Substitutions in a nanobody designed against Arabidopsis BUB3.3

Target, mitotic checkpoint protein BUB3.3 of Arabidopsis thaliana: MSGDRLEFENPIEDAVSRLRFSPQSNNLLVASWDSYLRLYDVESSSLSLELNSQAALLDCCFENESTSFTSGSDGFIRRYDLNAGTVDTIGRHDDISTSIVYSYEKGEVISTGFDEKIKFWDTRQRESLVFSTDAGGAVGCVTVSGNNLVVCVDASMHIYDLRNLDEAFQSYASQVEVPIRCITSVPYSRGYAVGSVDGRVAVDFPNTSCSSEIKYSFRCHPKSRNGRLDGVCINAIEFSPCGSGTFVTGDNEGYVISWNAKSRRRLNELPRYSNSIASLAFDHTGELLAIASSHTYQDAKEKEEAPQVFIHRL

Starting nanobody (VHH): QVQLQESGGGLVQPGGSLRLSCAASGGTFSSYAMSWVRQAPGEGREWVSSISWSGHITFYADSVKGRFTIARDNVKNTLYLLMDSLKSDDTAVYYCAKHKEGHPSERFDHWGQGTQVTVSS

In silico complex, binder last:
Amino acid sequence: MSGDRLEFENPIEDAVSRLRFSPQSNNLLVASWDSYLRLYDVESSSLSLELNSQAALLDCCFENESTSFTSGSDGFIRRYDLNAGTVDTIGRHDDISTSIVYSYEKGEVISTGFDEKIKFWDTRQRESLVFSTDAGGAVGCVTVSGNNLVVCVDASMHIYDLRNLDEAFQSYASQVEVPIRCITSVPYSRGYAVGSVDGRVAVDFPNTSCSSEIKYSFRCHPKSRNGRLDGVCINAIEFSPCGSGTFVTGDNEGYVISWNAKSRRRLNELPRYSNSIASLAFDHTGELLAIASSHTYQDAKEKEEAPQVFIHRL
Amino acid sequence: QVQLQESGGGLVQPGGSLRLSCAASGGTFSSYAMSWVRQAPGEGREWVSSISWSGHITFYADSVKGRFTIARDNVKNTLYLLMDSLKSDDTAVYYCAKHKEGHPSERFDHWGQGTQVTVSS
Repeated sequence: MSGDRLEFENPIEDAVSRLRFSPQSNNLLVASWDSYLRLYDVESSSLSLELNSQAALLDCCFENESTSFTSGSDGFIRRYDLNAGTVDTIGRHDDISTSIVYSYEKGEVISTGFDEKIKFWDTRQRESLVFSTDAGGAVGCVTVSGNNLVVCVDASMHIYDLRNLDEAFQSYASQVEVPIRCITSVPYSRGYAVGSVDGRVAVDFPNTSCSSEIKYSFRCHPKSRNGRLDGVCINAIEFSPCGSGTFVTGDNEGYVISWNAKSRRRLNELPRYSNSIASLAFDHTGELLAIASSHTYQDAKEKEEAPQVFIHRL
Repeated sequence: QVQLQESGGGLVQPGGSLRLSCAASGGTFSSYAMSWVRQAPGEGREWVSSISWSGHITFYADSVKGRFTIARDNVKNTLYLLMDSLKSDDTAVYYCAKHKEGHPSERFDHWGQGTQVTVSS
């Protein structure tokens, strides 16, 4: 297993759902099904805080260095004061809340849930909920880039223009043609990279008229004779912020593989981790990669050994 | 404490239909997800279907997709499984199971006693 293992005062007792680096520092959020949101200072190699939220946490995001949010299994959207070490609720979905992202363009928190809603929260307002719209189905994953929100439902990307939310979303069928498990924006284009439940990556360019933006797809693992790696779910996909076209995938067999999207080459494979790869995150410089080795509850045959978080230096 | 009681099982011919019910008591039914799980003679338990706590999202095993429908009534505290186009392979004891509170996956902390479904000509 590659990288330095993070140490916690209280061990993570259930799945890690999401890792997120601050966009401004090496502070790392760790959201877990054990109901704790943890903040880790990677530079000092120390745990800064742990906050119990009384429900499994399924996603998290930073607003800034002092404020973050989570989505939870009880449907509550929680706000965290990272300096004071406090938590409160700002609203709720009518079922499990599965994803949460922050839009810096709108200054709003965006959440999705099993109530098939996308909800927009502005904590600067007296009433935090400012808009709600139909997701068009059960959301598998979400990303936000500039004025676009992409919500993945089965094999489709539902694309919302954040400046014109009254209009119907654009539906774009992904090349993978099976449920999309993870999505990230391509940092140097209007493209998106997706990972599928069956082990494929697609790079798609909705609404492009640029002839150099050519969509493509591939399998992360060549078909093997024993079939063990055939159809391995891609749980995480993340681009390096440095603009080189480097991205990483993490899968249900514990493989972290790096690729270059411009050259379409496989670059490197880290030694296999003991659990599935539940989440990946680059720090804001691209010099650090955080890796969650944790079960995901996506496959009953997953190993459920103690979840661990590693920092791999690039 | 939460108690679960299944009913509606019986003997049916191939291609027939049954409706299973699961009455829940002793808790807040609308706060937790529910599943149906079955066990054929001499086999392990097989997950059949799940439903989210509001009822908006449903999940099905490939073996029953398109033939079975899970539903819940949060006013009557009842879970249902409508089974159509039954096959001999559907013969099993059917259990309803409560998902662990605060846990969105199929982790069960309470089970019913089961109801027998037999599909034979």

The site lies mostly on target loops and combines acidic residues, including D94, D95, D115 and E304, with the aromatics W33, F114 and Y297. In the starting binder, S52, W53 and S54 of CDR2 hydrogen bond to target D95, while I57 and F59 rest against target F114. CDR3 lies over target W33 and Y297, and its R107 forms a salt bridge with target E304. Numbering is sequential along each chain and follows no antibody scheme.

All structures and binding outcomes here are computed predictions, not measurements. Each mutant is made from, and compared with, the best design so far, called the template.

S105V, in CDR3, is neither favored nor disfavored by the calculation, and the template stays. The serine touches target Y297, but the mutant cannot be placed reliably, so what valine does there is unknown.

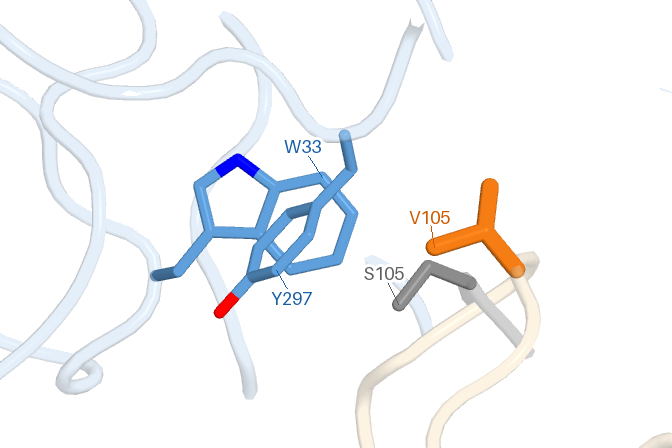
S105V near target W33 and Y297, with the old side chain in gray, the new one in orange and target residues in blue. In every panel, a dashed line is a polar contact in that particular model; the text counts only contacts that most of the models share.

E101F, also in CDR3, comes out about level with the template and is not kept. The glutamate has no consistent partner, whereas phenylalanine reaches target S35, Q54, A55 and A56. CDR2 meanwhile gains contacts with target R92 and D94 but loses those with D115 and E116, along with a backbone hydrogen bond to D95. The gains and losses may cancel.

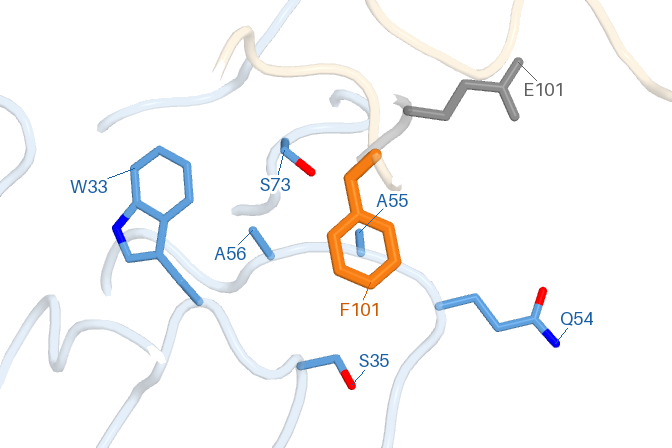
E101F with target S35, Q54, A55 and A56.

E101Y is favored by the calculation and becomes the template. Tyrosine takes the unengaged position to the same target patch as phenylalanine, with the same CDR2 losses. Here the pose shifts, bringing binder H103 against target I96 and binder E106 against target W33. Since phenylalanine also removes the charge and supplies a ring, the advantage may come from the hydroxyl or the altered pose.

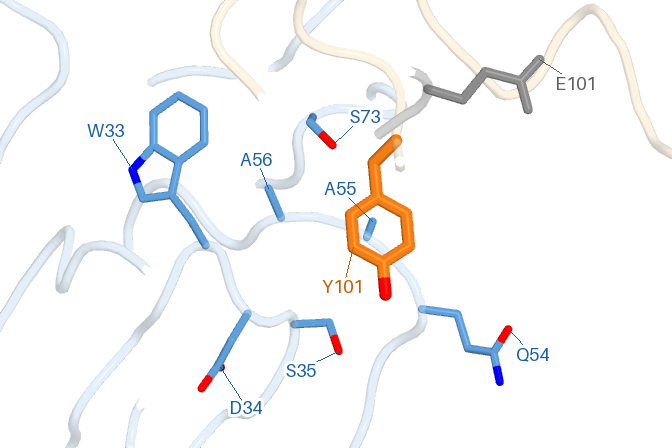
E101Y with target W33, S35, Q54, A55 and A56.

The calculation is indifferent to H56K in CDR2, so histidine remains. It lies against target D94 and D95 and makes hydrogen bonds with both, while lysine meets target D115 instead. Binder W53 also trades target D74 and R92 for I96. A positive charge seems suited to this acidic surface, but appears only to exchange one set of contacts for another.

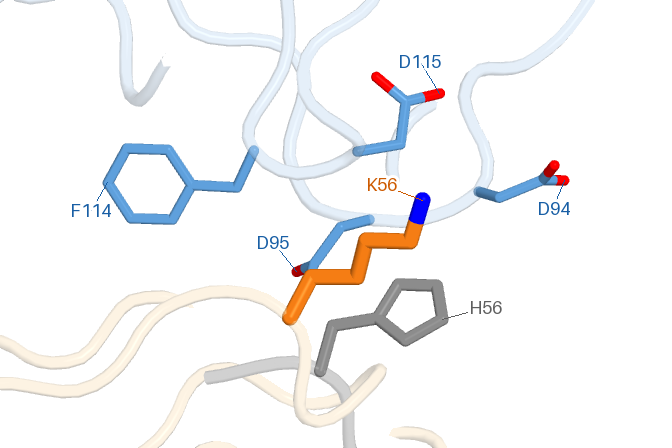
H56K with target D94, D95, F114 and D115.

H103W, in CDR3, is probably disfavored and is set aside. Histidine fits against target W33 and I96, whereas tryptophan only grazes W33. Binder Y101 also moves from target S35 and Q54 toward E13, D14 and W33. The larger ring may fit poorly in the space available.

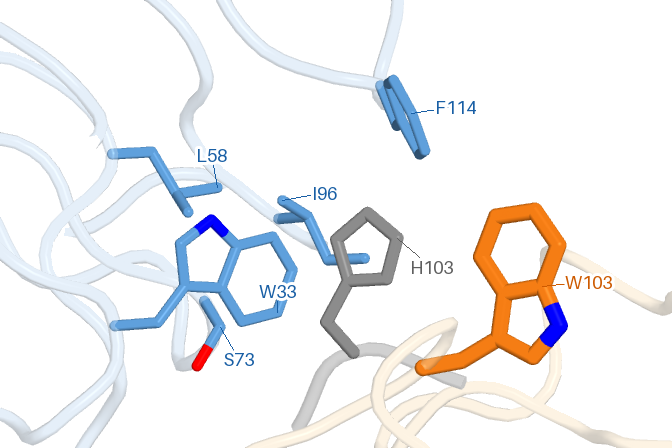
H103W among target W33, L58, S73, I96 and F114.

The neighboring substitution P104V is strongly disfavored by the calculation. Proline makes only marginal contact with target I96, and the mutant has no dependable pose. So slight a contact does not explain the loss; proline's restricted backbone may instead hold CDR3 in shape.

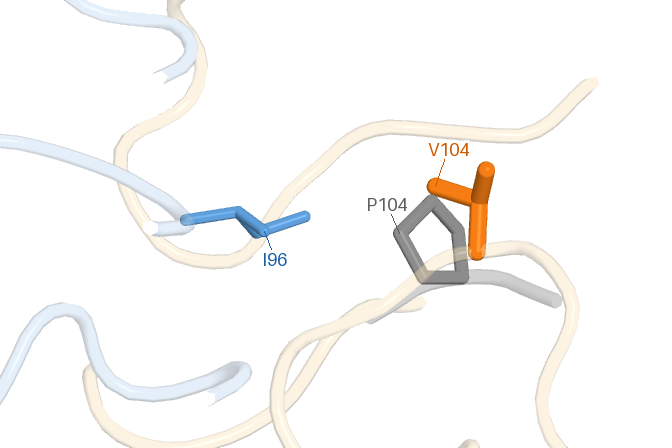
P104V beside target I96.

The calculation favors H56R, which joins E101Y in the template. Arginine keeps contact with target D95 but gives up the histidine's hydrogen bonds, so the contacts do not account for the gain. Nor does charge alone, given the neutral result with lysine. The broad, flat guanidinium group may suit the acidic loop better than an amine.

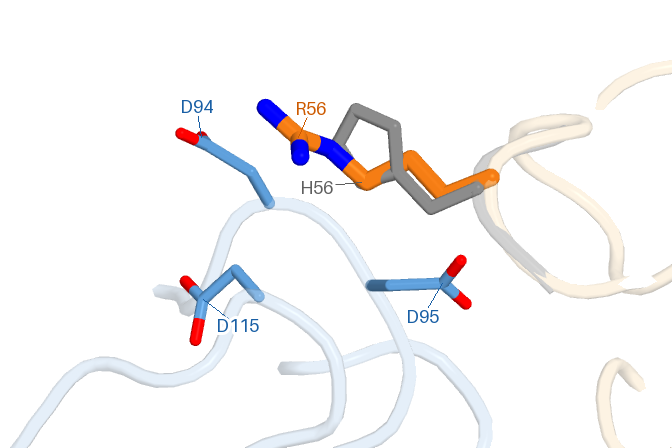
H56R with target D94, D95 and D115.

F59D, in CDR2, is heavily disfavored. Phenylalanine has no persistent target contact in this template, although it meets target F114 in the starting design, and the mutant's placement is uncertain. Aspartate may remove hydrophobic support from CDR2, or be repelled by the largely acidic site.

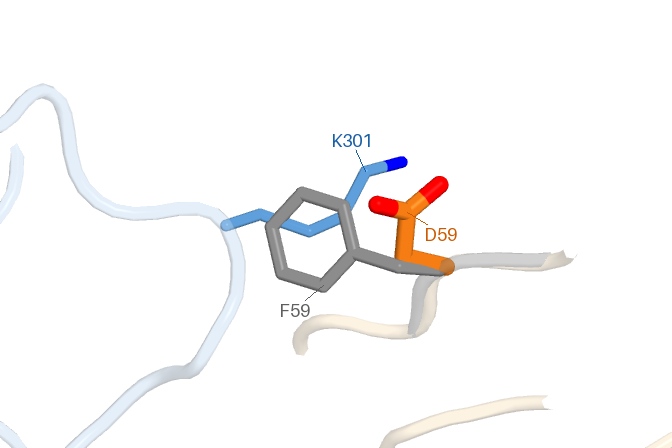
F59D near target K301, with the old binder laid onto the new pose.

Together, W53Y in CDR2 and E106S in CDR3 are disfavored by the calculation, and neither is kept. Tryptophan spans target D74, R92, D94 and D95 and hydrogen bonds to D95 and the S73 backbone. Tyrosine bonds to target D74 and D95 and reaches I96, but loses S73, R92 and D94. Serine at binder position 106 still touches target W33, as glutamate does. The greater rearrangement is at position 53, but the two effects cannot be separated.

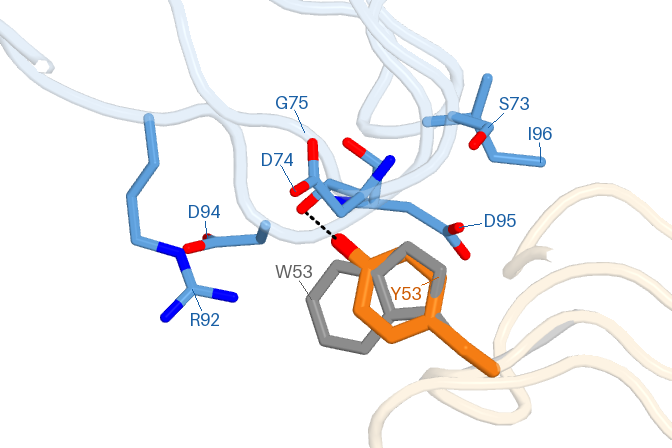
W53Y with target S73, D74, R92, D94, D95 and I96.

The calculation strongly disfavors S105D. Serine sits against target W33 and Y297, while aspartate finds no lasting partner and the binder adopts a different pose. Because valine is tolerated here, the added negative charge is a likelier cause than the missing hydroxyl.

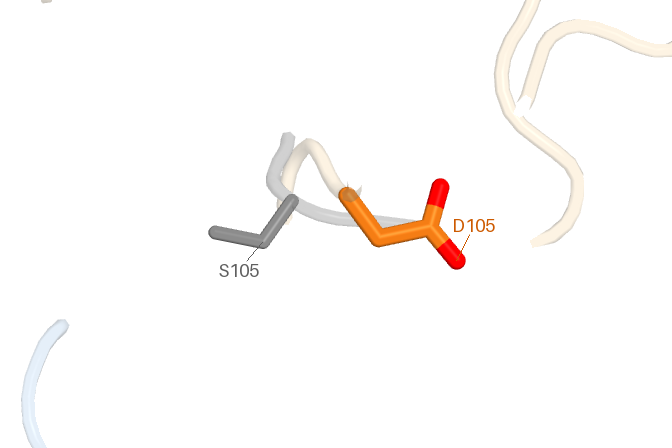
S105D, with the old binder laid onto the new pose.

Combining I57V in CDR2 with S105F in CDR3 makes no appreciable difference to the calculation, and the template is unchanged. Valine preserves the isoleucine's contact with target F114, and phenylalanine preserves the serine's contacts with target W33 and Y297. Both positions seem to tolerate a change in size, although opposing effects could be hidden in the pair.

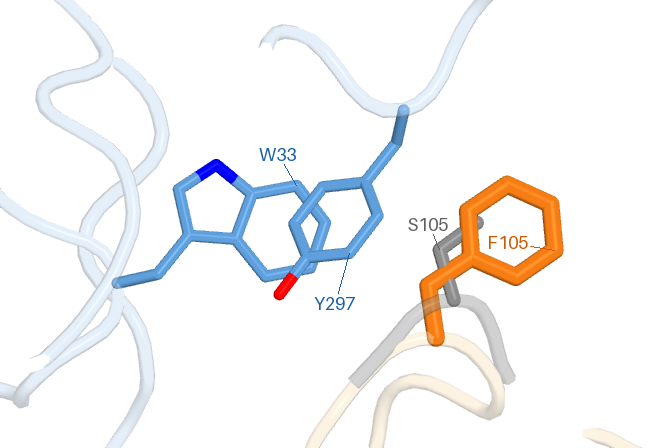
S105F with target W33 and Y297.

The CDR3 pair H103I and E106A is strongly favored by the calculation, and both enter the template. Isoleucine retains the histidine's contact with target W33 and exchanges I96 for S73. Alanine stays against target W33, as glutamate does. In CDR2, W53 gains target I96, I57 gains target E116 and S54 recovers its backbone hydrogen bond to target D95, while contacts including that of binder R56 with target D95 lapse. Nonpolar side chains may cover the target's W33 ring better, and removing a carboxylate may ease repulsion, but neither substitution can be credited alone.

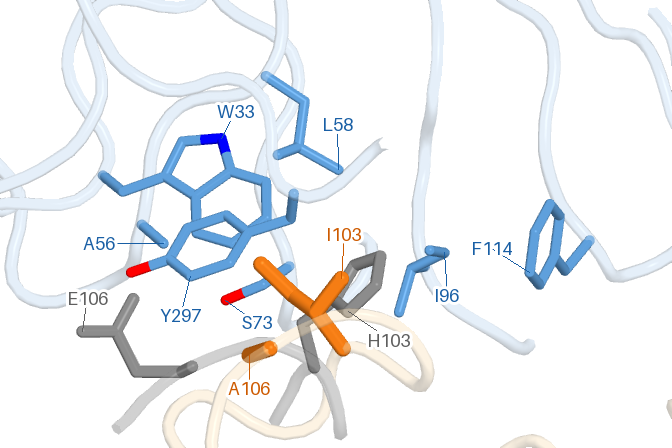
H103I and E106A with target W33, S73, I96, F114 and Y297.

I103G is sharply disfavored. Glycine removes the side chain that rests on target W33 and S73, and no reliable pose results. Lost hydrophobic packing and a more flexible loop are both plausible causes.

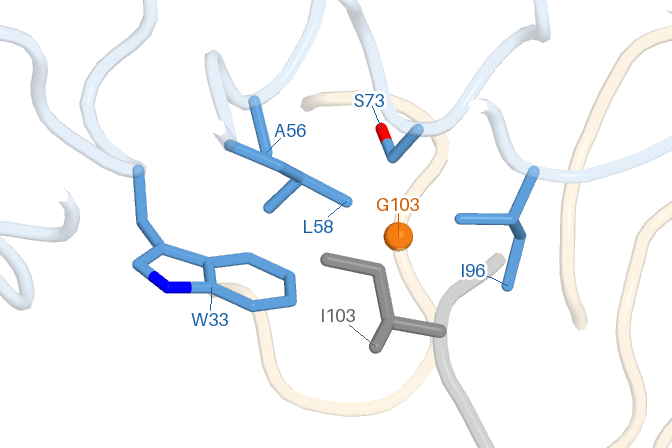
I103G among target W33, A56, L58, S73 and I96.

W53H is disfavored by a wide margin. Histidine keeps the hydrogen bonds to target D95 and the S73 backbone and adds one to I96. Its packing, however, shrinks to target D95, where tryptophan also covers D74, D94 and I96. This suggests that the broad indole surface provides something hydrogen bonds alone cannot replace.

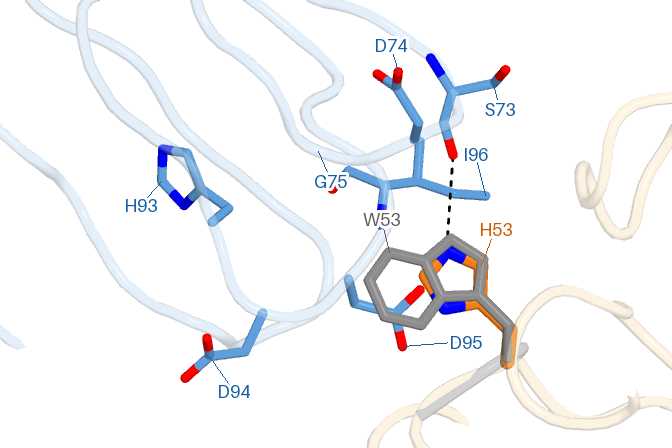
W53H with target S73, D74, D94, D95 and I96.

The best design carries H56R, E101Y, H103I and E106A. The calculation strongly favors it over the start, and its interface is predicted with confidence.

Final sequence: QVQLQESGGGLVQPGGSLRLSCAASGGTFSSYAMSWVRQAPGEGREWVSSISWSGRITFYADSVKGRFTIARDNVKNTLYLLMDSLKSDDTAVYYCAKHKYGIPSARFDHWGQGTQVTVSS

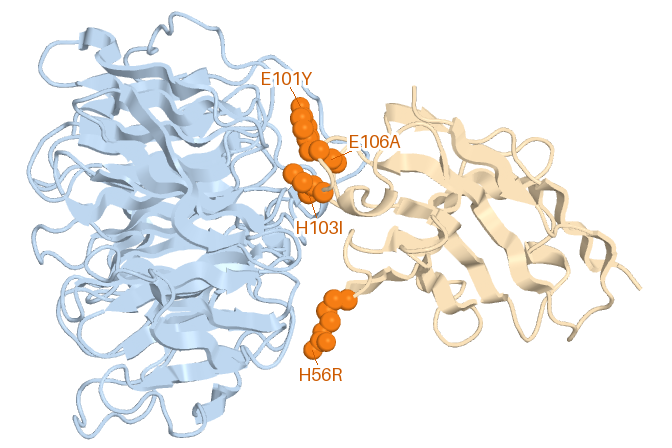
The final complex, with the target in pale blue, the binder in pale orange and side chains that differ from the start as orange spheres.

Against this site, the predictions favor a CDR2 that surrounds target D95 with hydrogen bonds from S52, W53 and S54, with tryptophan supplying a wide packing surface. Arginine is preferred at binder position 56, which ends up beside target D115 and E116, and the hydrophobic I57 and F59 cover target F114. In CDR3, they favor tyrosine at 101, which in the final model hydrogen bonds to target D14 and lies against W33 and A56. They also favor the nonpolar pair I103 and A106 on target W33, and proline at 104, now against target F114. Binder R107 pairs with target E304 in the model, though no mutant tests it. The predictions argue against aspartate at binder positions 59 and 105, histidine at 53, valine at 104, and glycine or probably tryptophan at 103.